Nanobody design against a Micromonospora XRE family transcriptional regulator

Target sequence: MPDQTVAGMALANLIEERRRQLSNPSYRAIAESGGLKSHMTVYNLATKPLKAMPEAGTLEGLARGLDLDLAIVTRAAQSACGYHVWERPLPDNPTKQMIIANIEDLEPHELDAVATVVQAYLRSRK

Starting nanobody (VHH), numbered sequentially along the chain like the target: QVQLVESGGGLVQAGDSLRLSCAASGRLSGIEALGWFRQAPGKERERVASIDLLINFTDYADSVKGRFTISRDNAKRTLYLQMNTLKPEDTAVYYCAAKSKSYRTYWGQGTQVTVSS

Co-folded model of the target and the binder:
Amino acid sequence: MPDQTVAGMALANLIEERRRQLSNPSYRAIAESGGLKSHMTVYNLATKPLKAMPEAGTLEGLARGLDLDLAIVTRAAQSACGYHVWERPLPDNPTKQMIIANIEDLEPHELDAVATVVQAYLRSRK
Amino acid sequence: QVQLVESGGGLVQAGDSLRLSCAASGRLSGIEALGWFRQAPGKERERVASIDLLINFTDYADSVKGRFTISRDNAKRTLYLQMNTLKPEDTAVYYCAAKSKSYRTYWGQGTQVTVSS
């Protein structure tokens, strides 16, 4: 088993934990289900420290093969590459930063009102 | 709002163990990571141990690997740091921290750990 506490192993840990949840599909089965060209890609990601971010297609294929949200797979890869959750950069838009920073202070009915406004704008784009 | 209160610090001898506790209260549903940080006099605060709750991943600073263990009890809303084989270099104020999905970090007041040789 890979050392689950090594920072570069965050993606490997995610893959192996998900394999257990899925009743241990082979790396070949995961690669085929995800549309990845080689099961060795899955094997290396599951067993070795990650040194650099994988290509987007690799992350997408891994997410499909493991039936995980791409965002979860991407976060684990970022963590393994040293983009730690505690050091995640704020969005570069100051208005967005202000909104995000204050969401936790809103009461549930205030959140509902904000969500309604956001949904209205998103709907109007179509 | 999240409130964090640390306890369990003290003065110990090198080689001793201590267990720190962090009681959490308030709105915890948006928290995506929990951690222990420390700050020695004249040094910057450093991450000691962390749990990424979204990907279920635990990691440690190299200086504490094999000696410290982070754990939690969700029923008690408590985060722990078991510190074994303490060294004088572990002397610091230890802070419990929680990271929100909204980028906000909540800090406890800190608890002093002093390790004499």

All structures and effects on binding described here were computed, and none was tested by experiment.

Trial 1. L34I replaced a CDR1 leucine of the binder that only grazed the target's W86. For binding to the target, the replacement was predicted to be about neutral, and the starting design remained the baseline. The isoleucine made equally little contact, so this marginal position probably had little reason to prefer either of two similar hydrophobic side chains.

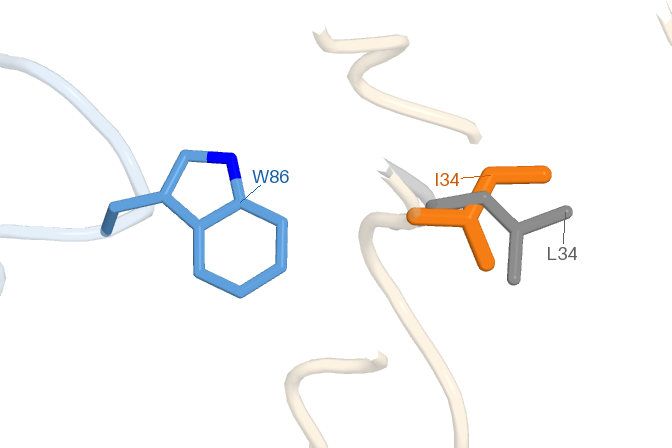
L34I beside the target's W86, with the old side chain in gray, the new one in orange and the target in blue, as in all the close-ups. These views use one predicted model apiece and draw its polar contacts as dashes; the text follows the consensus of the predictions, so the two can differ.

Trial 2. D52E lengthened a CDR2 aspartate that formed a salt bridge with the target's R75. The variant looked like a far worse binder than the baseline in the prediction and was dropped. It could not be placed reliably on the target. Since the charge was unchanged, the site may have lacked room for an extra methylene group.

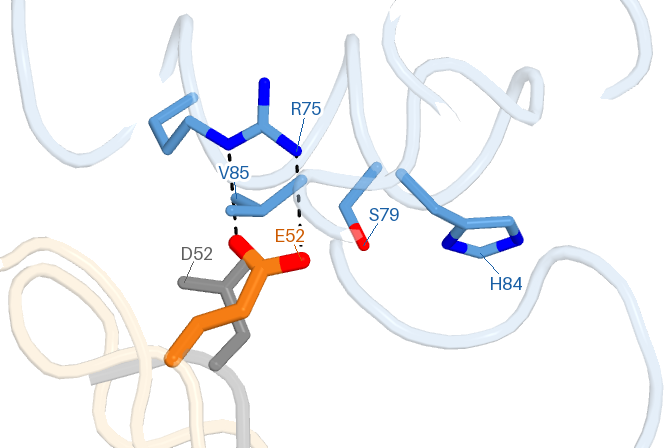
D52E with the target's R75, S79, H84 and V85.

Trial 3. L54D+S100K+Y103V changed three binder residues. In CDR2, L54 had packed against the target's R75. In CDR3, S100 had hydrogen-bonded to the target's E104, and Y103 had lain against its R88, P89, L90, P91 and I100. Given these replacements, binding was expected to be greatly diminished, and they were discarded. No dependable pose emerged. Losing the broad tyrosine contact was a plausible cause, but the three effects could not be separated.

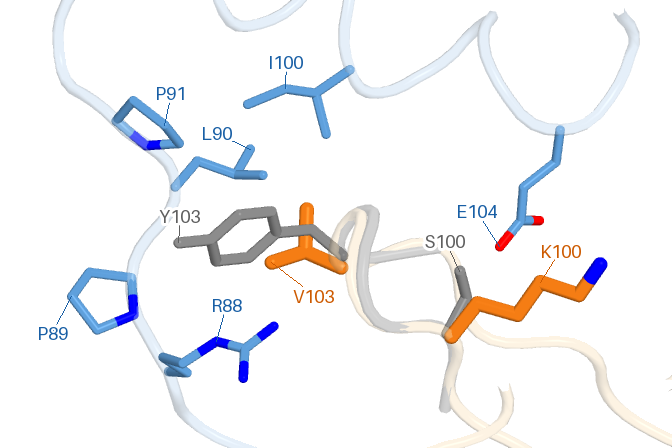
Y103V and S100K laid onto the baseline pose, with the target's R88, P89, L90, P91, I100 and E104.

Trial 4. A33G removed a CDR1 methyl group that rested on the target's V85 and W86. The replacement was predicted to be strongly detrimental to binding and was not kept. The model found no convincing arrangement of the complex. Glycine may have both left a gap at this hydrophobic patch and loosened the binder's backbone.

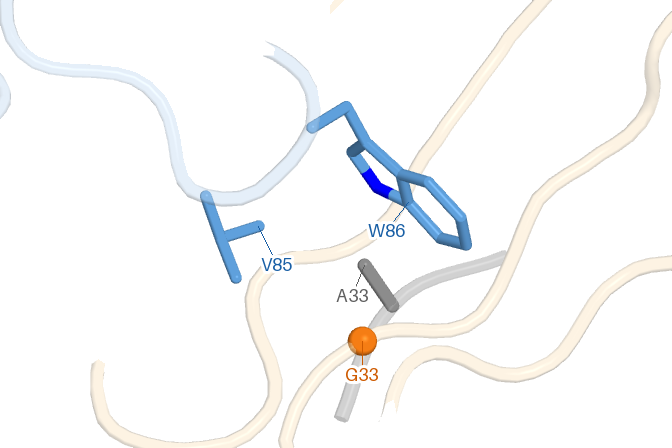
A33G with the target's V85 and W86.

Trial 5. E32L+L34D+S100N altered the binder's E32, which formed salt bridges with the target's R75 and R88 and packed on its V85. It also changed L34, at the edge of the target's W86, and S100, the hydrogen-bond partner of the target's E104. The modeled variant looked like a far worse binder than the baseline and was rejected. Its position on the target was uncertain. Leucine cannot form salt bridges, and aspartate may have disturbed the fold at position 34, though no single replacement could be blamed.

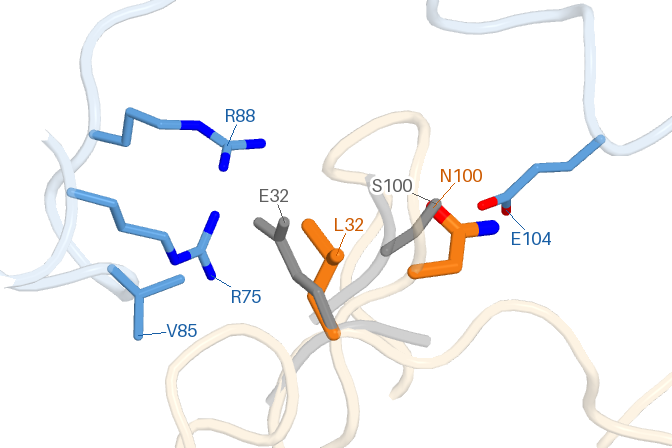
E32L and S100N laid onto the baseline pose, with the target's R75, V85, R88 and E104.

Trial 6. S50L replaced a small CDR2 serine that hydrogen-bonded to the target's W86. Given S50L, the model expected sharply diminished binding, so the serine stayed. No reliable complex was obtained. The binder's A33, F37, R47, A97 and K99 already surrounded that tryptophan, and leucine probably crowded the space it occupied.

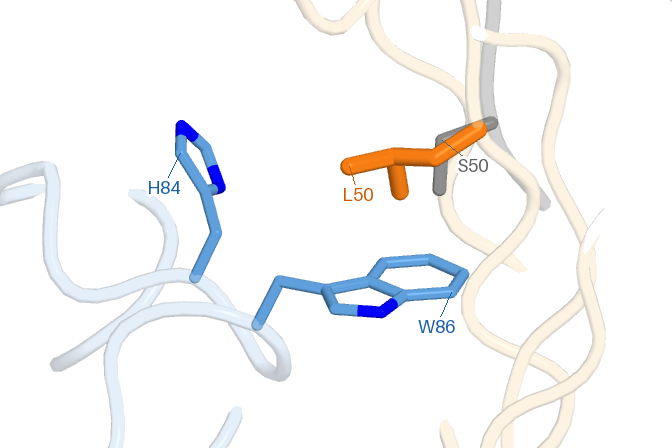
S50L with the target's H84 and W86.

Trial 7. I55V shortened a CDR2 isoleucine that packed against R75 and A76 on a target helix. For binding, this was predicted to be highly detrimental, and the baseline stood. The variant had no well-defined pose. Valine may have been too short to fill the contact, although that was a large effect for one lost carbon.

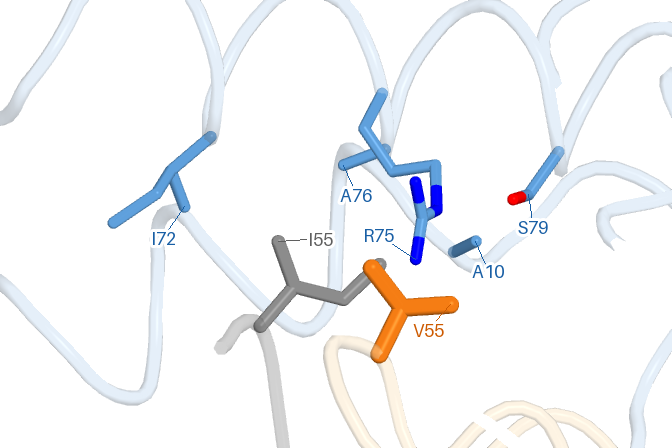
I55V with the target's A10, I72, R75, A76 and S79.

Trial 8. K101W replaced a CDR3 lysine that made only glancing contact with the target's R88 and E104. The variant looked like a better binder than the baseline in the model and became the new baseline. The tryptophan packed on the target's I103, and its backbone hydrogen-bonded to the target's R88, as did the backbone of the binder's S100. The gain likely came from covering a hydrophobic side chain, and perhaps from removing a positive charge near an arginine.

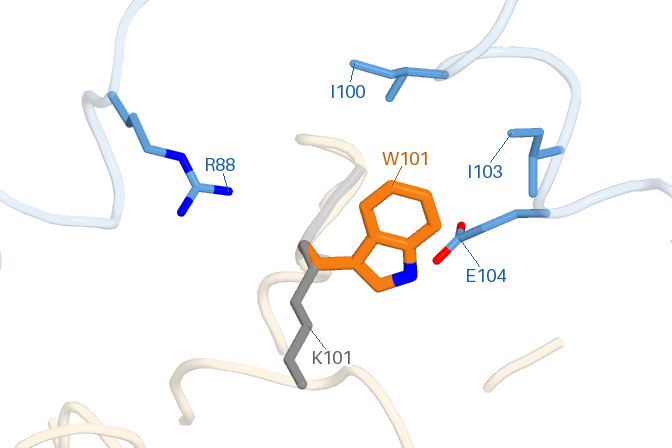
K101W with the target's R88, I100, I103 and E104.

Trial 9. I55V+D59E+Y103R changed the binder's I55, which lay on the target's R75 and A76, its D59, which packed on and hydrogen-bonded to the target's H84, and its Y103, which covered the target's R88 to P91 and I100. Given this combination, predicted binding was greatly diminished, and it was set aside. The model could not settle on a pose. I55V alone had done the same in trial 7, so little could be learned about the other two replacements.

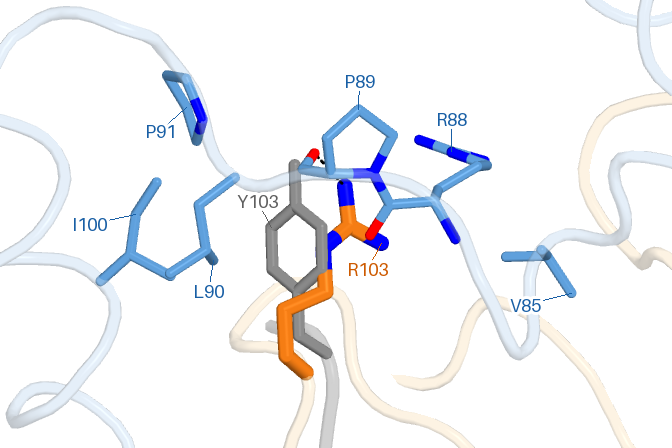
Y103R with the target's V85, R88, P89, L90, P91 and I100.

Trial 10. D52E was tried again at the aspartate paired with the target's R75, now with W101 in the binder. It was predicted to be strongly detrimental to binding and was dropped. This time a pose was obtained, in which the glutamate kept the salt bridge, packed on the target's V85 and hydrogen-bonded to its backbone. However, the binder's E32 lost its own salt bridge with R75, and the binder's R47 lost a hydrogen bond to the target's H84. The longer acid apparently gained contacts at its neighbors' expense.

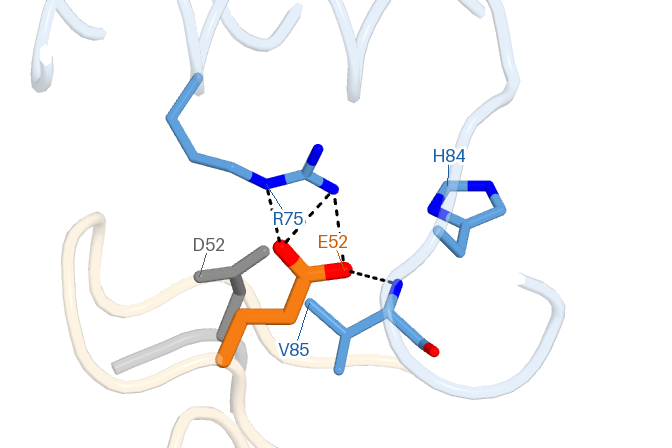
D52E with the target's R75, H84 and V85.

Trial 11. W101R replaced the binder tryptophan that packed on the target's I103 and made a backbone hydrogen bond to its R88. The computed variant looked like a worse binder than the baseline, so W101 stayed. Arginine lost both contacts and merely brushed the target's R88 and E104, much as the original lysine had. This suggested that the site favored a hydrophobic side chain over a positive one.

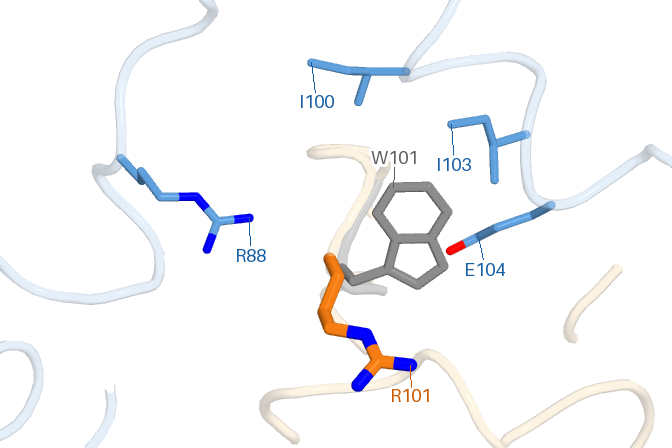
W101R with the target's R88, I100, I103 and E104.

Trial 12. L54R put a charge in place of the CDR2 leucine that rested on the target's R75. Given L54R, the model expected diminished binding, and the leucine was retained. The binder shifted, with the new arginine packing on the target's Y83 and lying close to its R88, while the binder's E32 lost its salt bridge with R75. Repulsion in this arginine-rich region was a likely cause.

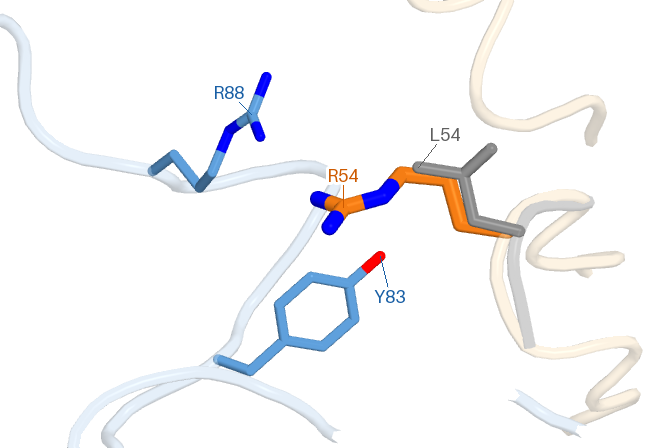
L54R with the target's Y83 and R88, with the old binder laid onto the new pose.

Trial 13. G35S added a side chain to a CDR1 glycine that scarcely reached the target's W86. The replacement was predicted to be detrimental to binding and was not carried forward. The serine packed on W86 and hydrogen-bonded to it, but the binder's S50 lost its hydrogen bond to that residue, and the binder's Y103 lost contact with the target's P89. Even a small addition may have unsettled the fit around the tryptophan.

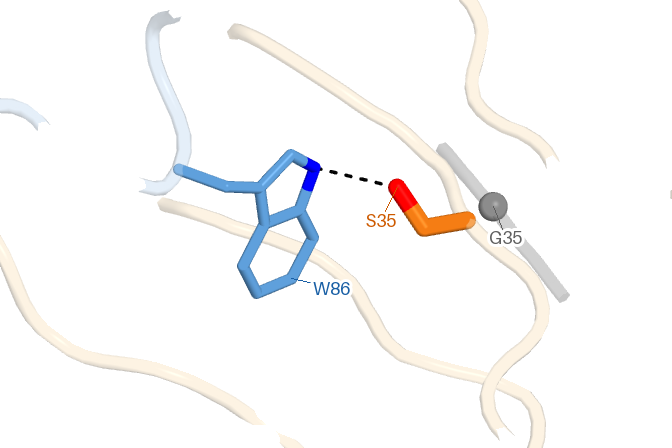
G35S with the target's W86.

Trial 14. D59K reversed the charge of the CDR2 aspartate that packed on and hydrogen-bonded to the target's H84. The variant was predicted to be a better binder than the baseline and took its place, keeping W101. The lysine still packed on H84, and it also reached the target's S79, packing on it and hydrogen-bonding to its side chain and to the backbones of S79 and Y83. A long side chain ending in an amine probably suited these oxygen atoms, to which a carboxylate could not donate hydrogen bonds.

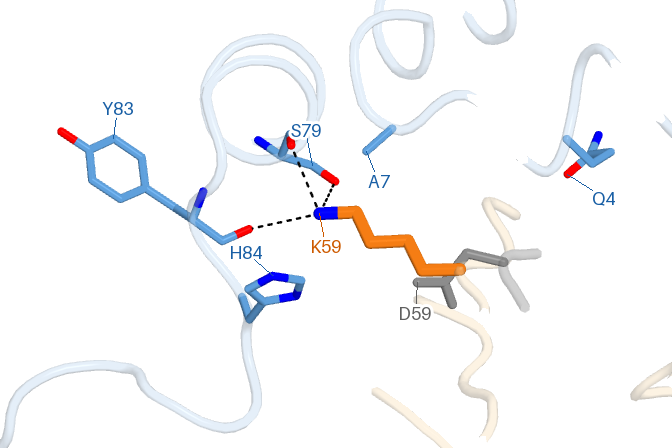
D59K with the target's Q4, A7, S79, Y83 and H84.

Trial 15. T58N+W101L+S102M changed the binder's T58, a CDR2 residue with no consistent target contact, and two CDR3 residues. W101 had touched the target's R88 and I103, while S102 had packed on the target's I100 and E104 and hydrogen-bonded to the latter. Given these replacements, the model expected improved binding, and all three joined K59 in the baseline. N58 packed on the target's Q4 and hydrogen-bonded to it through both backbone and side chain. L101 kept the backbone bond to R88, while M102 took over the packing on I103 and stayed against E104 without the hydrogen bond. The added polar contacts and the reshaped hydrophobic contact may both have helped, but no replacement was tested alone.

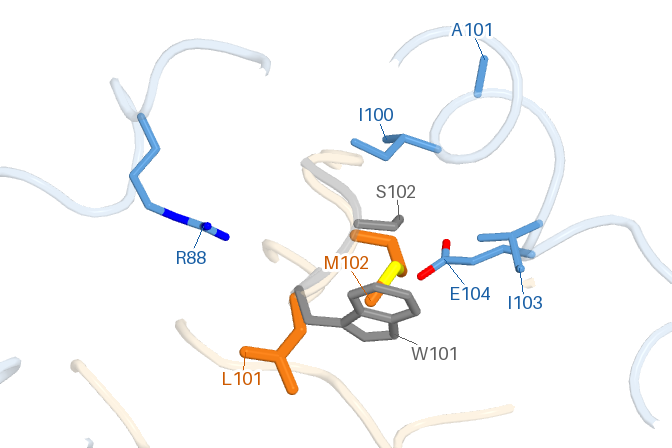
S102M and W101L with the target's R88, I100, A101, I103 and E104.

Trial 16. Y103R replaced the CDR3 tyrosine that spread across the target's R88, P89, L90, P91 and I100 and by now also hydrogen-bonded to R88. For binding, it was predicted to be strongly detrimental, and the tyrosine was kept. No trustworthy pose was found. The largely nonpolar surface probably needed the broad ring, and arginine would also have brought a like charge toward R88.

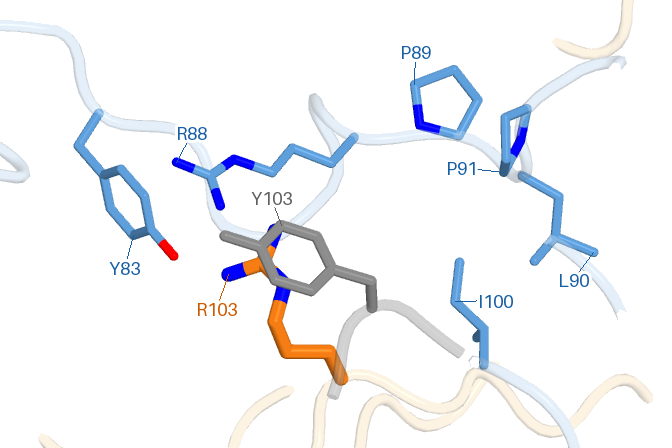
Y103R with the target's Y83, R88, P89, L90, P91 and I100.

Trial 17. L34Q put a polar residue in place of the binder leucine at the fringe of the target's W86. In the prediction, the variant looked like neither a better nor a worse binder than the baseline, which was left unchanged. Glutamine hardly touched W86 either, consistent with this side chain contributing little to the interface.

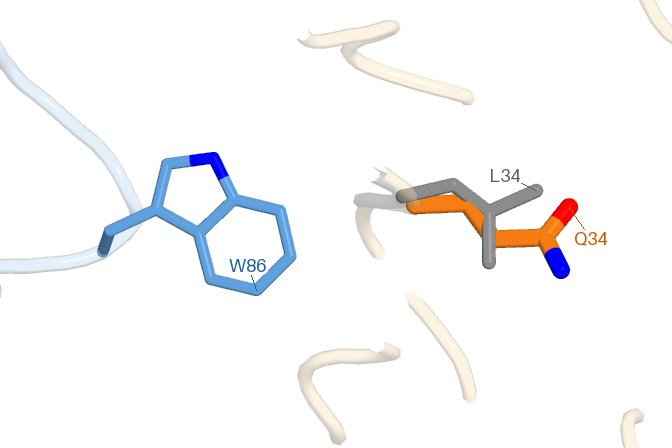
L34Q with the target's W86.

The best design was that of trial 15, which differed from the start by T58N+D59K+K101L+S102M. It was predicted to bind far better than the starting nanobody, although confidence in its modeled interface was only moderate.

Final sequence: QVQLVESGGGLVQAGDSLRLSCAASGRLSGIEALGWFRQAPGKERERVASIDLLINFNKYADSVKGRFTISRDNAKRTLYLQMNTLKPEDTAVYYCAAKSLMYRTYWGQGTQVTVSS

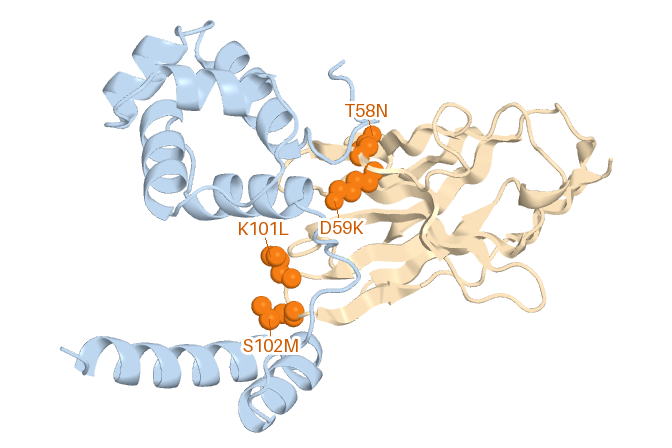
The whole final complex, with the target in pale blue, the binder in pale orange and the side chains that differ from the start as orange spheres.

Against this target, the predictions favored a close fit around its W86, with the binder's small A33, G35 and S50 preserved alongside F37, R47, A97 and K99. The target's R75 and R88 were best met by the binder's acidic E32 and short D52, with hydrophobic L54 and I55 packed on the R75 helix. In CDR3, the predictions favored tyrosine at 103 over the target's R88 to P91 and I100, and a hydrophobic side chain at 101 or 102 to cover the target's I103. In CDR2, they favored lysine at 59 to donate hydrogen bonds to the target's S79 and Y83. Asparagine at 58 contacted the target's Q4, but like L101 and M102 it was supported only in combination. Binder position 34 tolerated isoleucine and glutamine. The changes to avoid in the binder, on these predictions, were added bulk at 35 or 50, smaller side chains at 33 or 55, a longer acid at 52, and positive charge at 54, 101 or 103, near the target's arginines.